Engineer: A tryptophan, the only one in the chain, sits in a helix at the site on our target, Protein S100 from Neopterygii.

The target sequence is MMESAIGVLVSQFKAYAGSDGSSDTLSKGEFRRLVTSELPNFVKNAGVPAVVDQLMSSLDENNDGELNFLEFWQLIGHLASKHGGFSQ

Our starting minibinder, 73 residues long, is RRRELEELEGLSDEELLEFLVEIVQENPAAYEIFEEFIDSIAAKVAGESPEAVRELEAFKDLLRRARRRVEAQ

Modelled complex:
Amino acid sequence: MMESAIGVLVSQFKAYAGSDGSSDTLSKGEFRRLVTSELPNFVKNAGVPAVVDQLMSSLDENNDGELNFLEFWQLIGHLASKHGGFSQ
Amino acid sequence: RRRELEELEGLSDEELLEFLVEIVQENPAAYEIFEEFIDSIAAKVAGESPEAVRELEAFKDLLRRARRRVEAQ
């Protein structure tokens, strides 16, 4: 069951990742599009859309501006911890 | 990169719970973000696959269990 749920989430992730020849990763623009479309409350609570760009810039240190699905979840949790802005 | 996704798909429910506990311990707000994403995807697939919606709800229940475990510490 959990494997199927992850498959559904990955499928939607891949819908955003789809045009660069590797549907397993998100570019910066695709990540922003996913977050603004699916996570409007996160974007609102984290501030203006520029915060999304800052999150992606943090990822570039490790991954050449590309995210897989696991990295997306881990990074959002990690940056939320560091920012504390929407936990307060 | 592709390897990390496949590793998640191979995890038992208990292993996935532990992964979620670590993330929620680090930042409780991550719970709300994950739940929001799951709800958004569930709404998108609801007309196509009621089975997918039920599976996403089960994952959300697992996330709630992770939150409760963190809060019980």
């Amino acid at each position: 069951m959990m494997e199927s749920a992850i498959g559904v989430l990955v499928s939607q992730f891949k819908a955003y990742a789809g045009s660069d020849g590797s549907s397993d990763t998100l570019s910066k623009g695709e990540f922003r599009r996913l977050v603004t479309s699916e996570l409007p409350n996160f974007v609102k609570n984290a501030g203006v859309p520029a915060v999304v760009d800052q999150l992606m810039s943090s990822l570039d240190e490790n991954n050449d501006g590309e995210l897989n699905f696991l990295e997306f979840w881990q990074l959002i949790g990690h940056l939320a911890s560091k920012h504390g802005g929407f936990s307060q | 990169r592709r390897r990390e996704l496949e590793e998640l798909e191979g995890l038992s429910d208990e292993e996935l719970l532990e992964f979620l506990v670590e993330i929620v311990q680090e930042n409780p707000a991550a719970y709300e973000i994950f739940e929001e994403f799951i709800d958004s995807i569930a709404a998108k697939v609801a007309g196509e696959s009621p089975e997918a919606v039920r599976e996403l709800e089960a994952f959300k229940d697992l996330l709630r269990r992770a939150r409760r475990r963190v809060e019980a510490q």

Analyst: Every structure and binding outcome here comes from computation, with nothing measured. The starting design has no reliably predicted placement on the target. It serves as the current lead until a variant improves on it.

Engineer: What does Arg1→Ser/Phe34→Lys/Glu55→Asp do to the binder?

Analyst: It is predicted to bind worse. The mutations fall in the opening loop, helix 3 and helix 4, and one trades an aromatic ring for a charge. Neither design docks convincingly, so contacts cannot explain the loss.

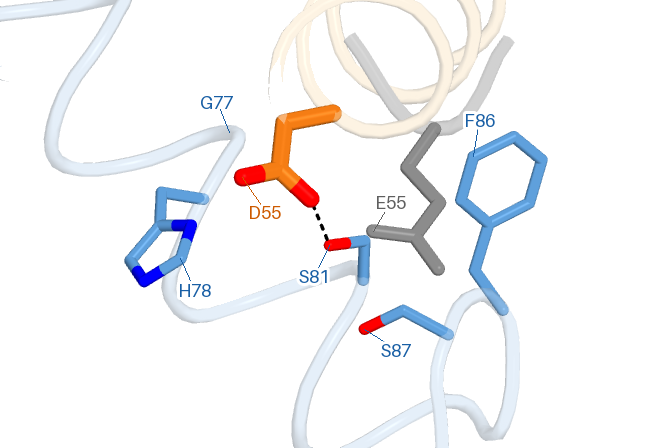
Binder Glu55→Asp, with the old binder overlaid on the new pose, the old side chain gray, the new orange, and target Gly77, His78, Ser81 and Phe86 blue. Dashes in these pictures mark polar contacts in a single prediction; a bond that most other predictions lack is treated as absent in the text.

Engineer: And Leu8→Glu, in helix 1?

Analyst: The calculation disfavors it. A charge may be unwelcome in place of this hydrophobic side chain, though there is no dependable interface to check that against.

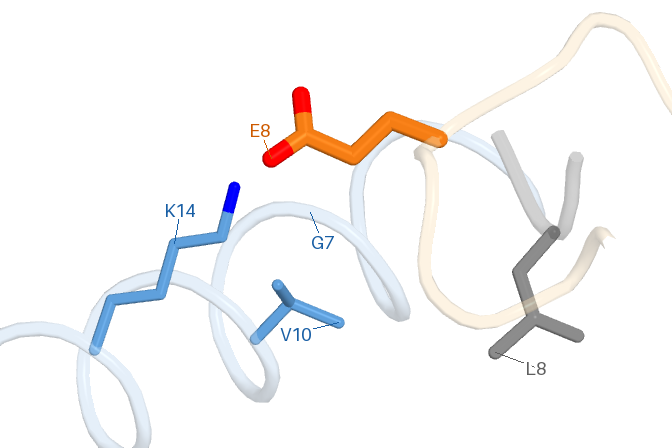
Binder Leu8→Glu with target Gly7, Val10 and Lys14, the old binder overlaid on the new pose.

Engineer: What about Gly10→Asp in the same helix?

Analyst: Predicted binding is about the same. Adding a short acidic side chain leaves the placement unresolved, and the starting design stays.

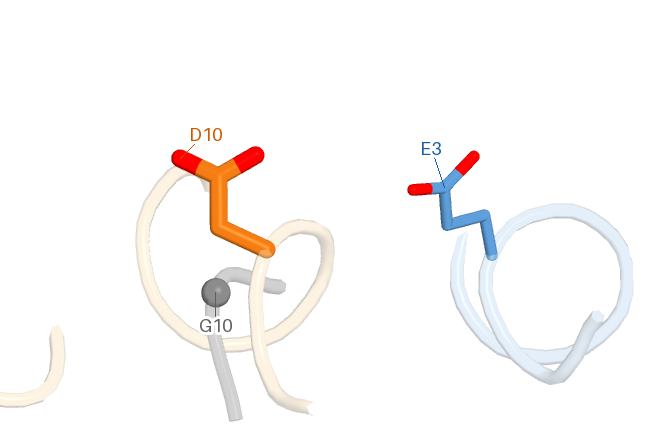
Binder Gly10→Asp with target Glu3.

Engineer: How does Glu9→Asp/Phe19→Leu/Phe59→Thr fare?

Analyst: It is predicted to bind worse. Side chains shrink in helices 1, 2 and 4, and two aromatic rings disappear, but without a credible complex the cause stays open.

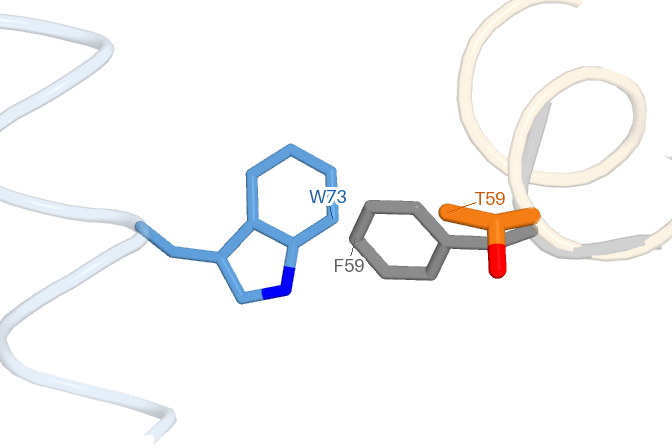
Binder Phe59→Thr with target Trp73, the old binder overlaid on the new pose.

Engineer: What comes of Ile33→Val/Ile41→Thr/Glu55→Asp?

Analyst: This variant is predicted to bind better and becomes the current lead, now with a defined interface. In helix 3, Val33 nestles against target Leu39, Phe42 and Ile76, while Thr41 meets target Leu9. In helix 4, Asp55 lies against target Ser4 and Ala5 and hydrogen-bonds to the serine. All three side chains are smaller, which may let the helices settle closer, but none can be credited alone.

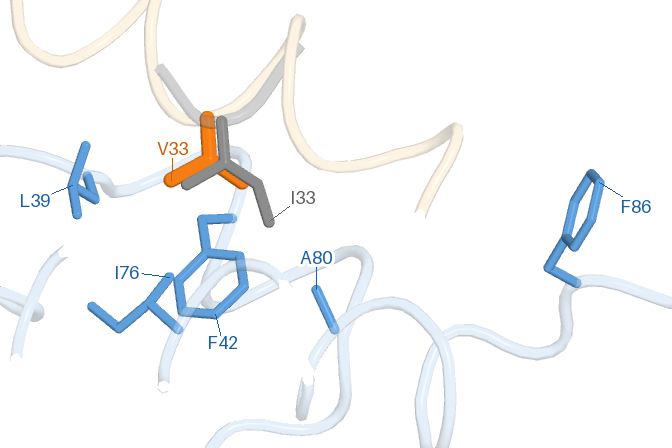
Binder Ile33→Val with target Leu39, Phe42, Ile76, Ala80 and Phe86.

Engineer: On that background, what about Pro28→Lys/Phe34→Asp/Leu62→Ala?

Analyst: It is strongly disfavored, and the placement becomes uncertain. In the current lead, loop residue Pro28 grazes target Ser81, Phe34 rests on target Trp73, and Leu62 in helix 4 meets target Met2. Putting an acid beside the tryptophan and trimming the leucine plausibly both sacrifice hydrophobic contact.

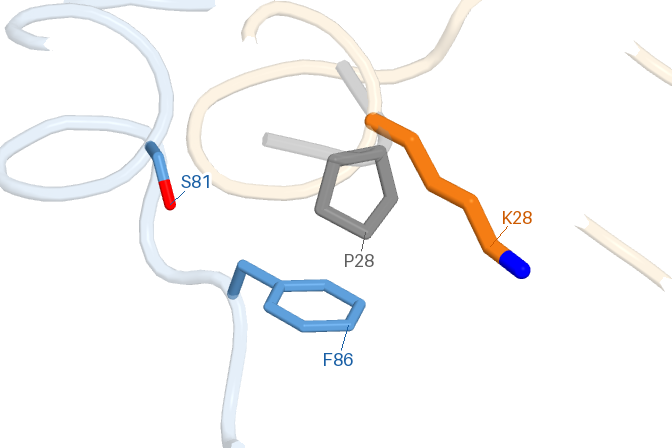
Binder Pro28→Lys, overlaid on the earlier pose, with target Ser81 and Phe86.

Engineer: And Leu16→Val, in helix 2?

Analyst: The prediction hardly moves, so leucine stays. It touches target Met2 and Ile6, whereas the shorter valine only brushes Ile6. That extra reach appears dispensable.

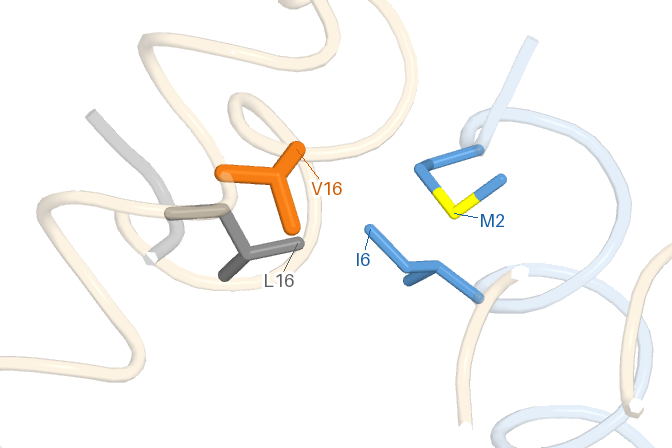
Binder Leu16→Val with target Met2 and Ile6.

Engineer: What happens with Glu4→Asp/Val33→Leu/Glu36→His?

Analyst: The variant is predicted to bind worse and has no clear docking position. Glu4, in the opening loop, only skims target Leu70. Glu36 in helix 3, however, hydrogen-bonds to target Asn41 and to the backbone of Asn41 and Phe42, an arrangement histidine may not reproduce. Leucine could also crowd the hydrophobic patch that Val33 occupies.

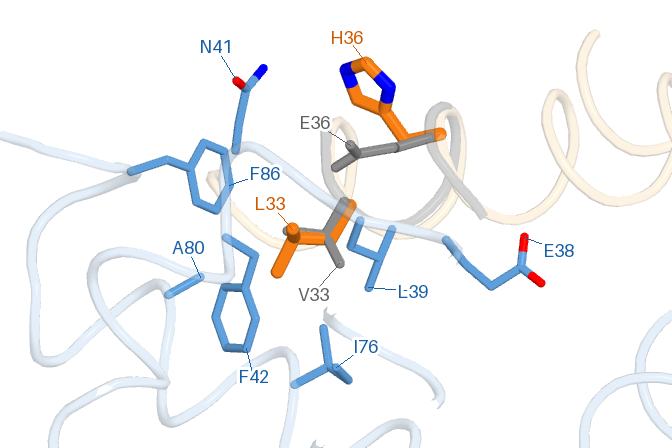
Binder Val33→Leu/Glu36→His with target Leu39, Asn41, Phe42 and Ile76.

Engineer: How about Glu9→Gly/Val33→Ile/Thr41→Ile?

Analyst: The calculation disfavors it, and no trustworthy interface remains. Restoring both original isoleucines while keeping Asp55 suggests that smaller residues matter against target Leu39, Phe42 and Ile76, or against Leu9. Yet glycine may also loosen helix 1, where Glu9 lightly touches target Glu3 and Ile6.

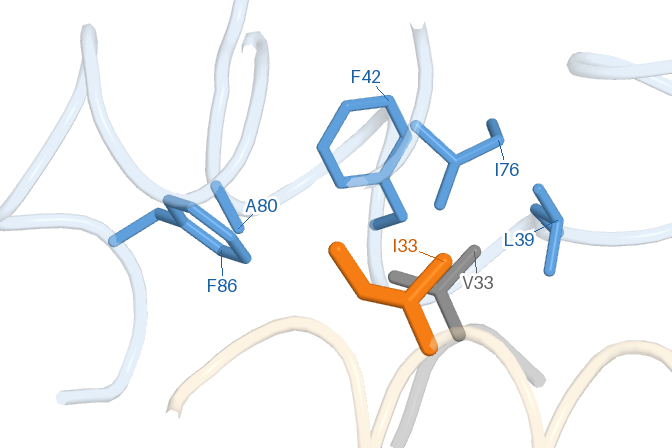
Binder Val33→Ile with target Leu39, Phe42, Ile76, Ala80 and Phe86.

Engineer: What does Asn27→Tyr do in the loop before helix 3?

Analyst: Predicted binding is essentially unchanged, and the mutation is not kept. Tyrosine retains contact with target Gly77 and exchanges Ser81 for His78, while binder Thr41 picks up target Gln12. The ring seems to rearrange contacts without a net benefit.

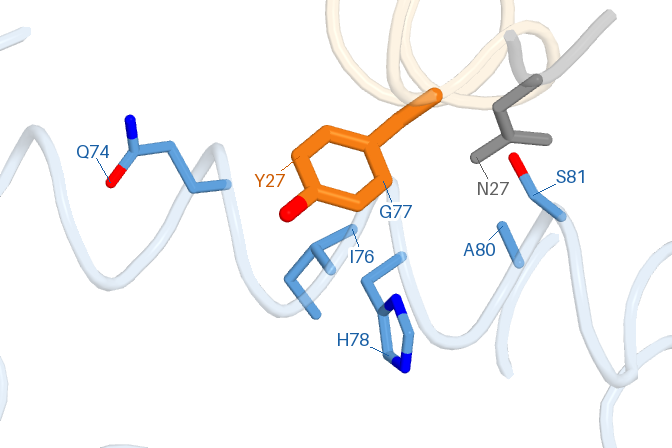
Binder Asn27→Tyr with target Gly77, His78 and Ser81.

Engineer: And Phe37→Ile/Val45→Phe/Ala52→Met?

Analyst: It is predicted to bind far worse, with no settled placement. Phe37 in helix 3 spans target Leu9, Gln12, Glu38 and Leu39, a surface isoleucine may be too small to cover. Val45 in helix 3 and Ala52 in helix 4 just reach target Val8, so enlarging them could also push the proteins apart.

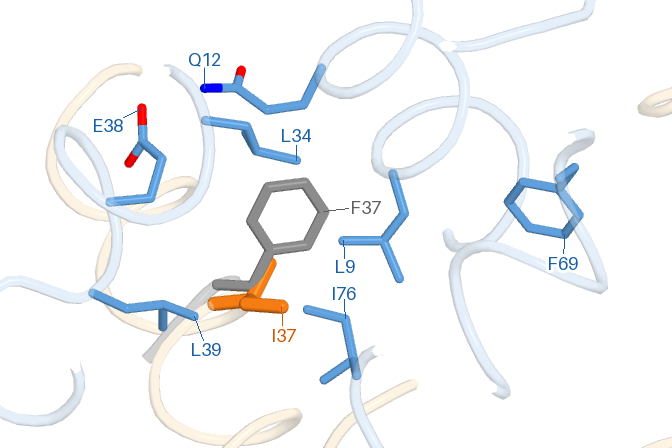
Binder Phe37→Ile with target Leu9, Gln12, Glu38 and Leu39.

Engineer: What is the result for Arg2→Trp/Val33→Arg/Leu56→Trp?

Analyst: The calculation heavily disfavors it and cannot place it reliably. Loop residue Arg2 has only glancing contact with target Leu70 and Gln74. The likelier problems are a charge at position 33, facing hydrophobic target Leu39, Phe42 and Ile76, and a bulky ring in helix 4 where Leu56 fits against target Ala5, Val8 and Leu9.

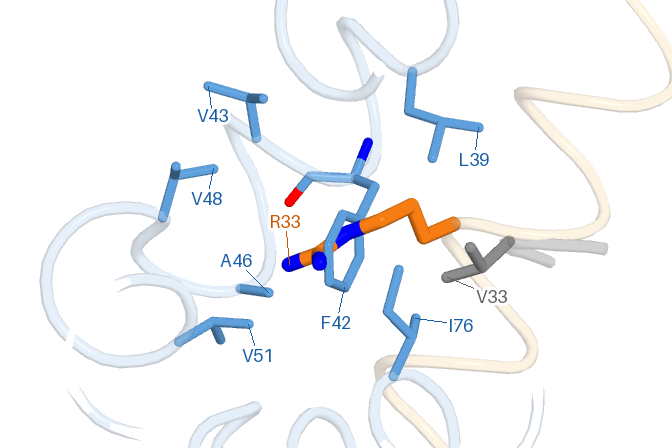
Binder Val33→Arg, overlaid on the earlier pose, with target Leu39, Phe42 and Ile76.

Engineer: How does Pro28→Phe/Asp55→Trp/Leu62→Phe compare?

Analyst: It is predicted to bind worse, and its docking is uncertain. Tryptophan removes the small carboxylate that hydrogen-bonds to target Ser4. The new phenylalanines may also fit poorly beside target Ser81 and Met2, and this trial cannot separate those effects.

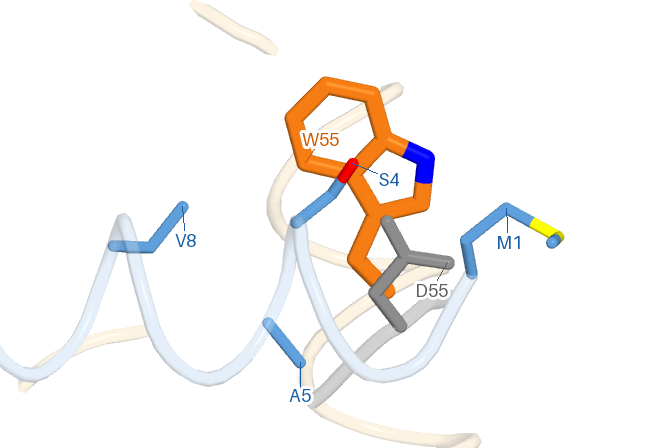
Binder Asp55→Trp with target Met1, Ser4, Ala5 and Val8.

Engineer: What about Phe34→Tyr alone?

Analyst: The calculation favors it, making it the current lead. Tyrosine preserves the ring contact with target Trp73, adds a hydrogen bond to that residue's backbone, and reaches Ile76 and Gly77. Elsewhere, binder Val33, Phe37 and Ala52 gain packing against target Ala80, Phe72 and Val8, respectively. The added hydroxyl probably anchors the ring and helps seat helix 3.

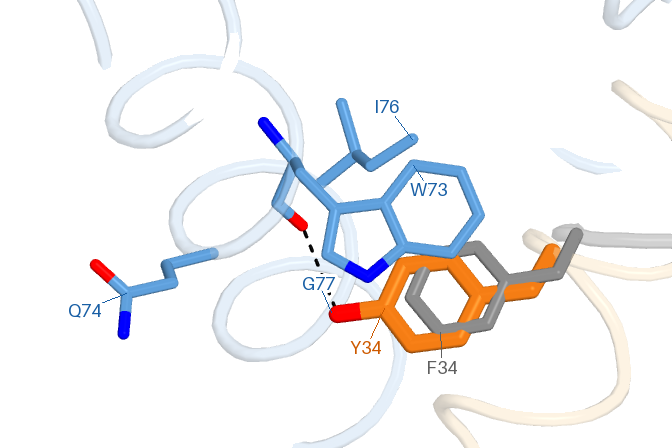
Binder Phe34→Tyr with target Trp73, Gln74, Ile76 and Gly77.

Engineer: And Arg2→Pro/Glu9→Tyr/Glu32→Leu?

Analyst: It is predicted to bind better, and all three mutations carry forward. Where Glu9 meets only target Ile6, Tyr9 covers Glu3, Ile6 and Gly7. In helix 3, Leu32 finds target Phe86, whereas the glutamate has no stable partner. Pro2 just brushes target Leu70.

The hydrogen bond from binder Asp55 to target Ser4, which comes and goes between models, reappears, while binder Asn27 and Phe37 lose packing against target Ser81 and Glu38, respectively. Replacing acids with side chains that cover nonpolar surface may explain the gain, though the individual shares are unknown.

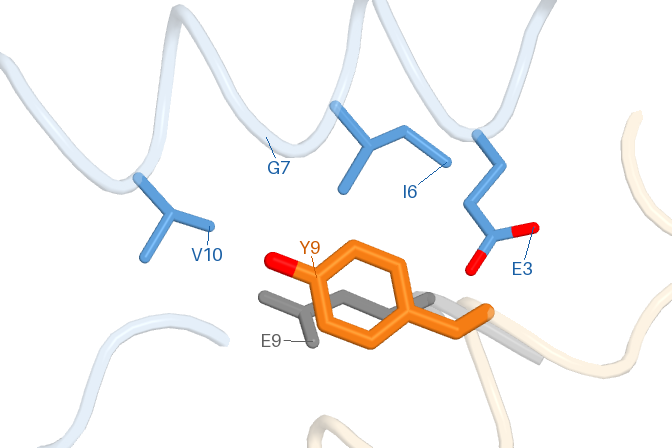
Binder Glu9→Tyr with target Glu3, Ile6, Gly7 and Val10.

Engineer: What does Arg1→Ser do by itself?

Analyst: It is favored by the calculation and joins the current lead. The terminal arginine grazes target Gln74 and serine makes no lasting contact, so the interface offers no clear explanation. The same mutation belongs to the disfavored first trial, which shows how little a combination says about one member on another background.

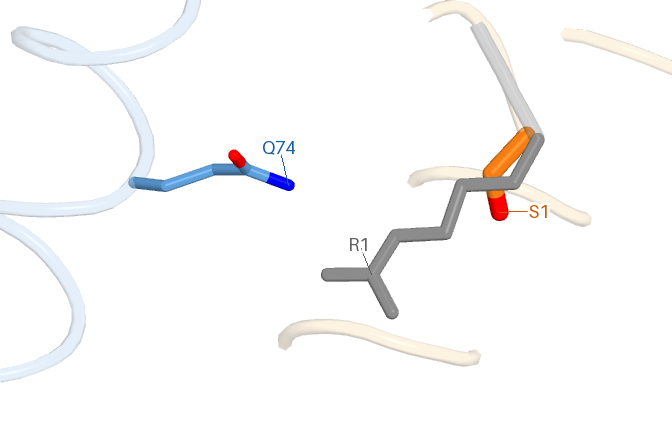
Binder Arg1→Ser with target Gln74.

Engineer: How does Leu8→Pro/Ala58→Ser/Arg67→Ala turn out?

Analyst: It is predicted to bind much worse. Leu8 sits against target Ile6 and Phe69, and proline holds neither. Binder Leu5 also loses target Val10, and Tyr9 loses target Ile6 and Gly7. Proline lacks the backbone NH that helices use, so distortion of helix 1 is a reasonable inference. In helix 4, Ser58 makes fuller contact with target Met2 than alanine does, and position 67 stays off the interface.

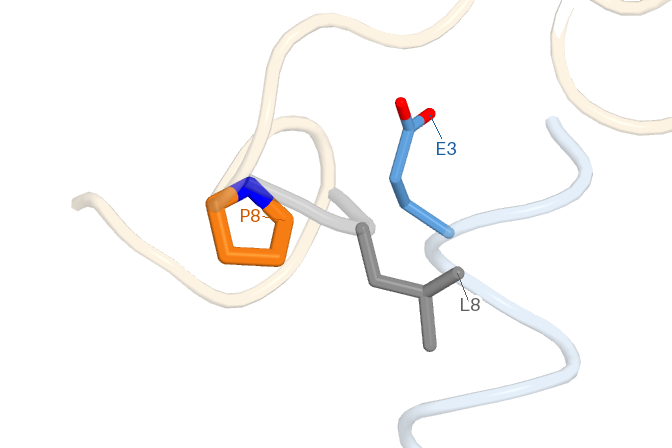
Binder Leu8→Pro with target Glu3, the old binder overlaid on the new pose.

Engineer: And Tyr9→Arg/Ala29→Gly/Tyr34→Arg?

Analyst: The calculation strongly disfavors it, and the binder loses its defined placement. Flexible, charged arginines probably substitute poorly for the rings lying on target Ile6 and Trp73. Ala29 touches target Ser81 and hydrogen-bonds to it through its own backbone, and glycine may loosen that end of helix 3.

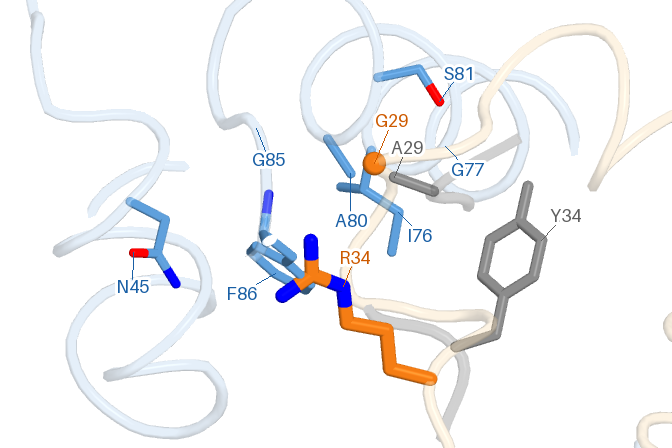
Binder Tyr34→Arg/Ala29→Gly, overlaid on the earlier pose, with target Ile76, Gly77, Ala80 and Ser81.

Engineer: Which design comes out best overall?

Analyst: The one carrying Arg1→Ser/Arg2→Pro/Glu9→Tyr/Glu32→Leu/Ile33→Val/Phe34→Tyr/Ile41→Thr/Glu55→Asp. It is predicted to bind far better than the start, with a confidently modelled interface.

Its sequence is SPRELEELYGLSDEELLEFLVEIVQENPAAYLVYEEFIDSTAAKVAGESPEAVRDLEAFKDLLRRARRRVEAQ

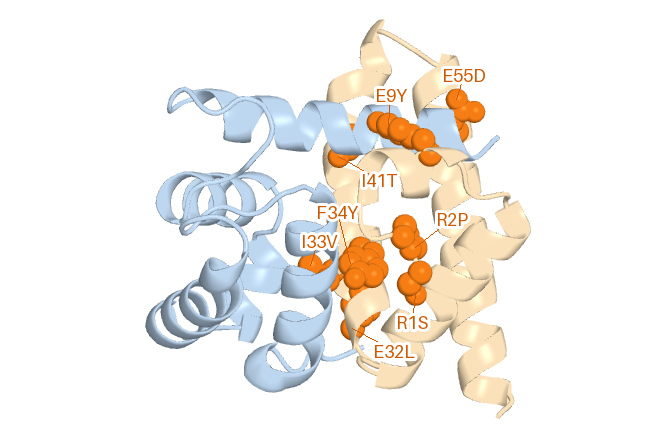
The final complex, with the target pale blue, the binder pale orange, and side chains that differ from the start as orange spheres.

Engineer: So what does this target want from a binder?

Analyst: The predictions favor a broad hydrophobic face with well-placed hydrogen bonds, centered on binder helix 3. There, compact Val33 fits among target Leu39, Phe42 and Ile76, aromatic Phe37 covers target Leu9, Leu39 and Phe72, Leu32 reaches target Phe86, and small Thr41 meets target Val8 and Leu9. The clearest single preference is tyrosine at 34, offering target Trp73 both a ring and a hydroxyl.

Polar partners line that face. Binder Glu36 hydrogen-bonds to target Asn41 and the Phe42 backbone. Target Glu38 takes hydrogen bonds from binder Ser40 and a salt bridge from Lys44, although no trial tests those two.

On the flanks, the favored design lays binder Leu5, Leu8 and Tyr9 over the region around target Ile6 and Val10. Helix 4 offers short, acidic Asp55 to target Ser4, and hydrophobic Leu56, Phe59 and Leu62 to the surface around target Met2, Ala5 and Leu9.

The predictions argue against charges at binder positions 8, 33 and 34, proline within helix 1, losing the ring at 37, and extra bulk at 33, 41, 55 or 56. Most of those warnings come from combined mutations, so they are less certain for any one position.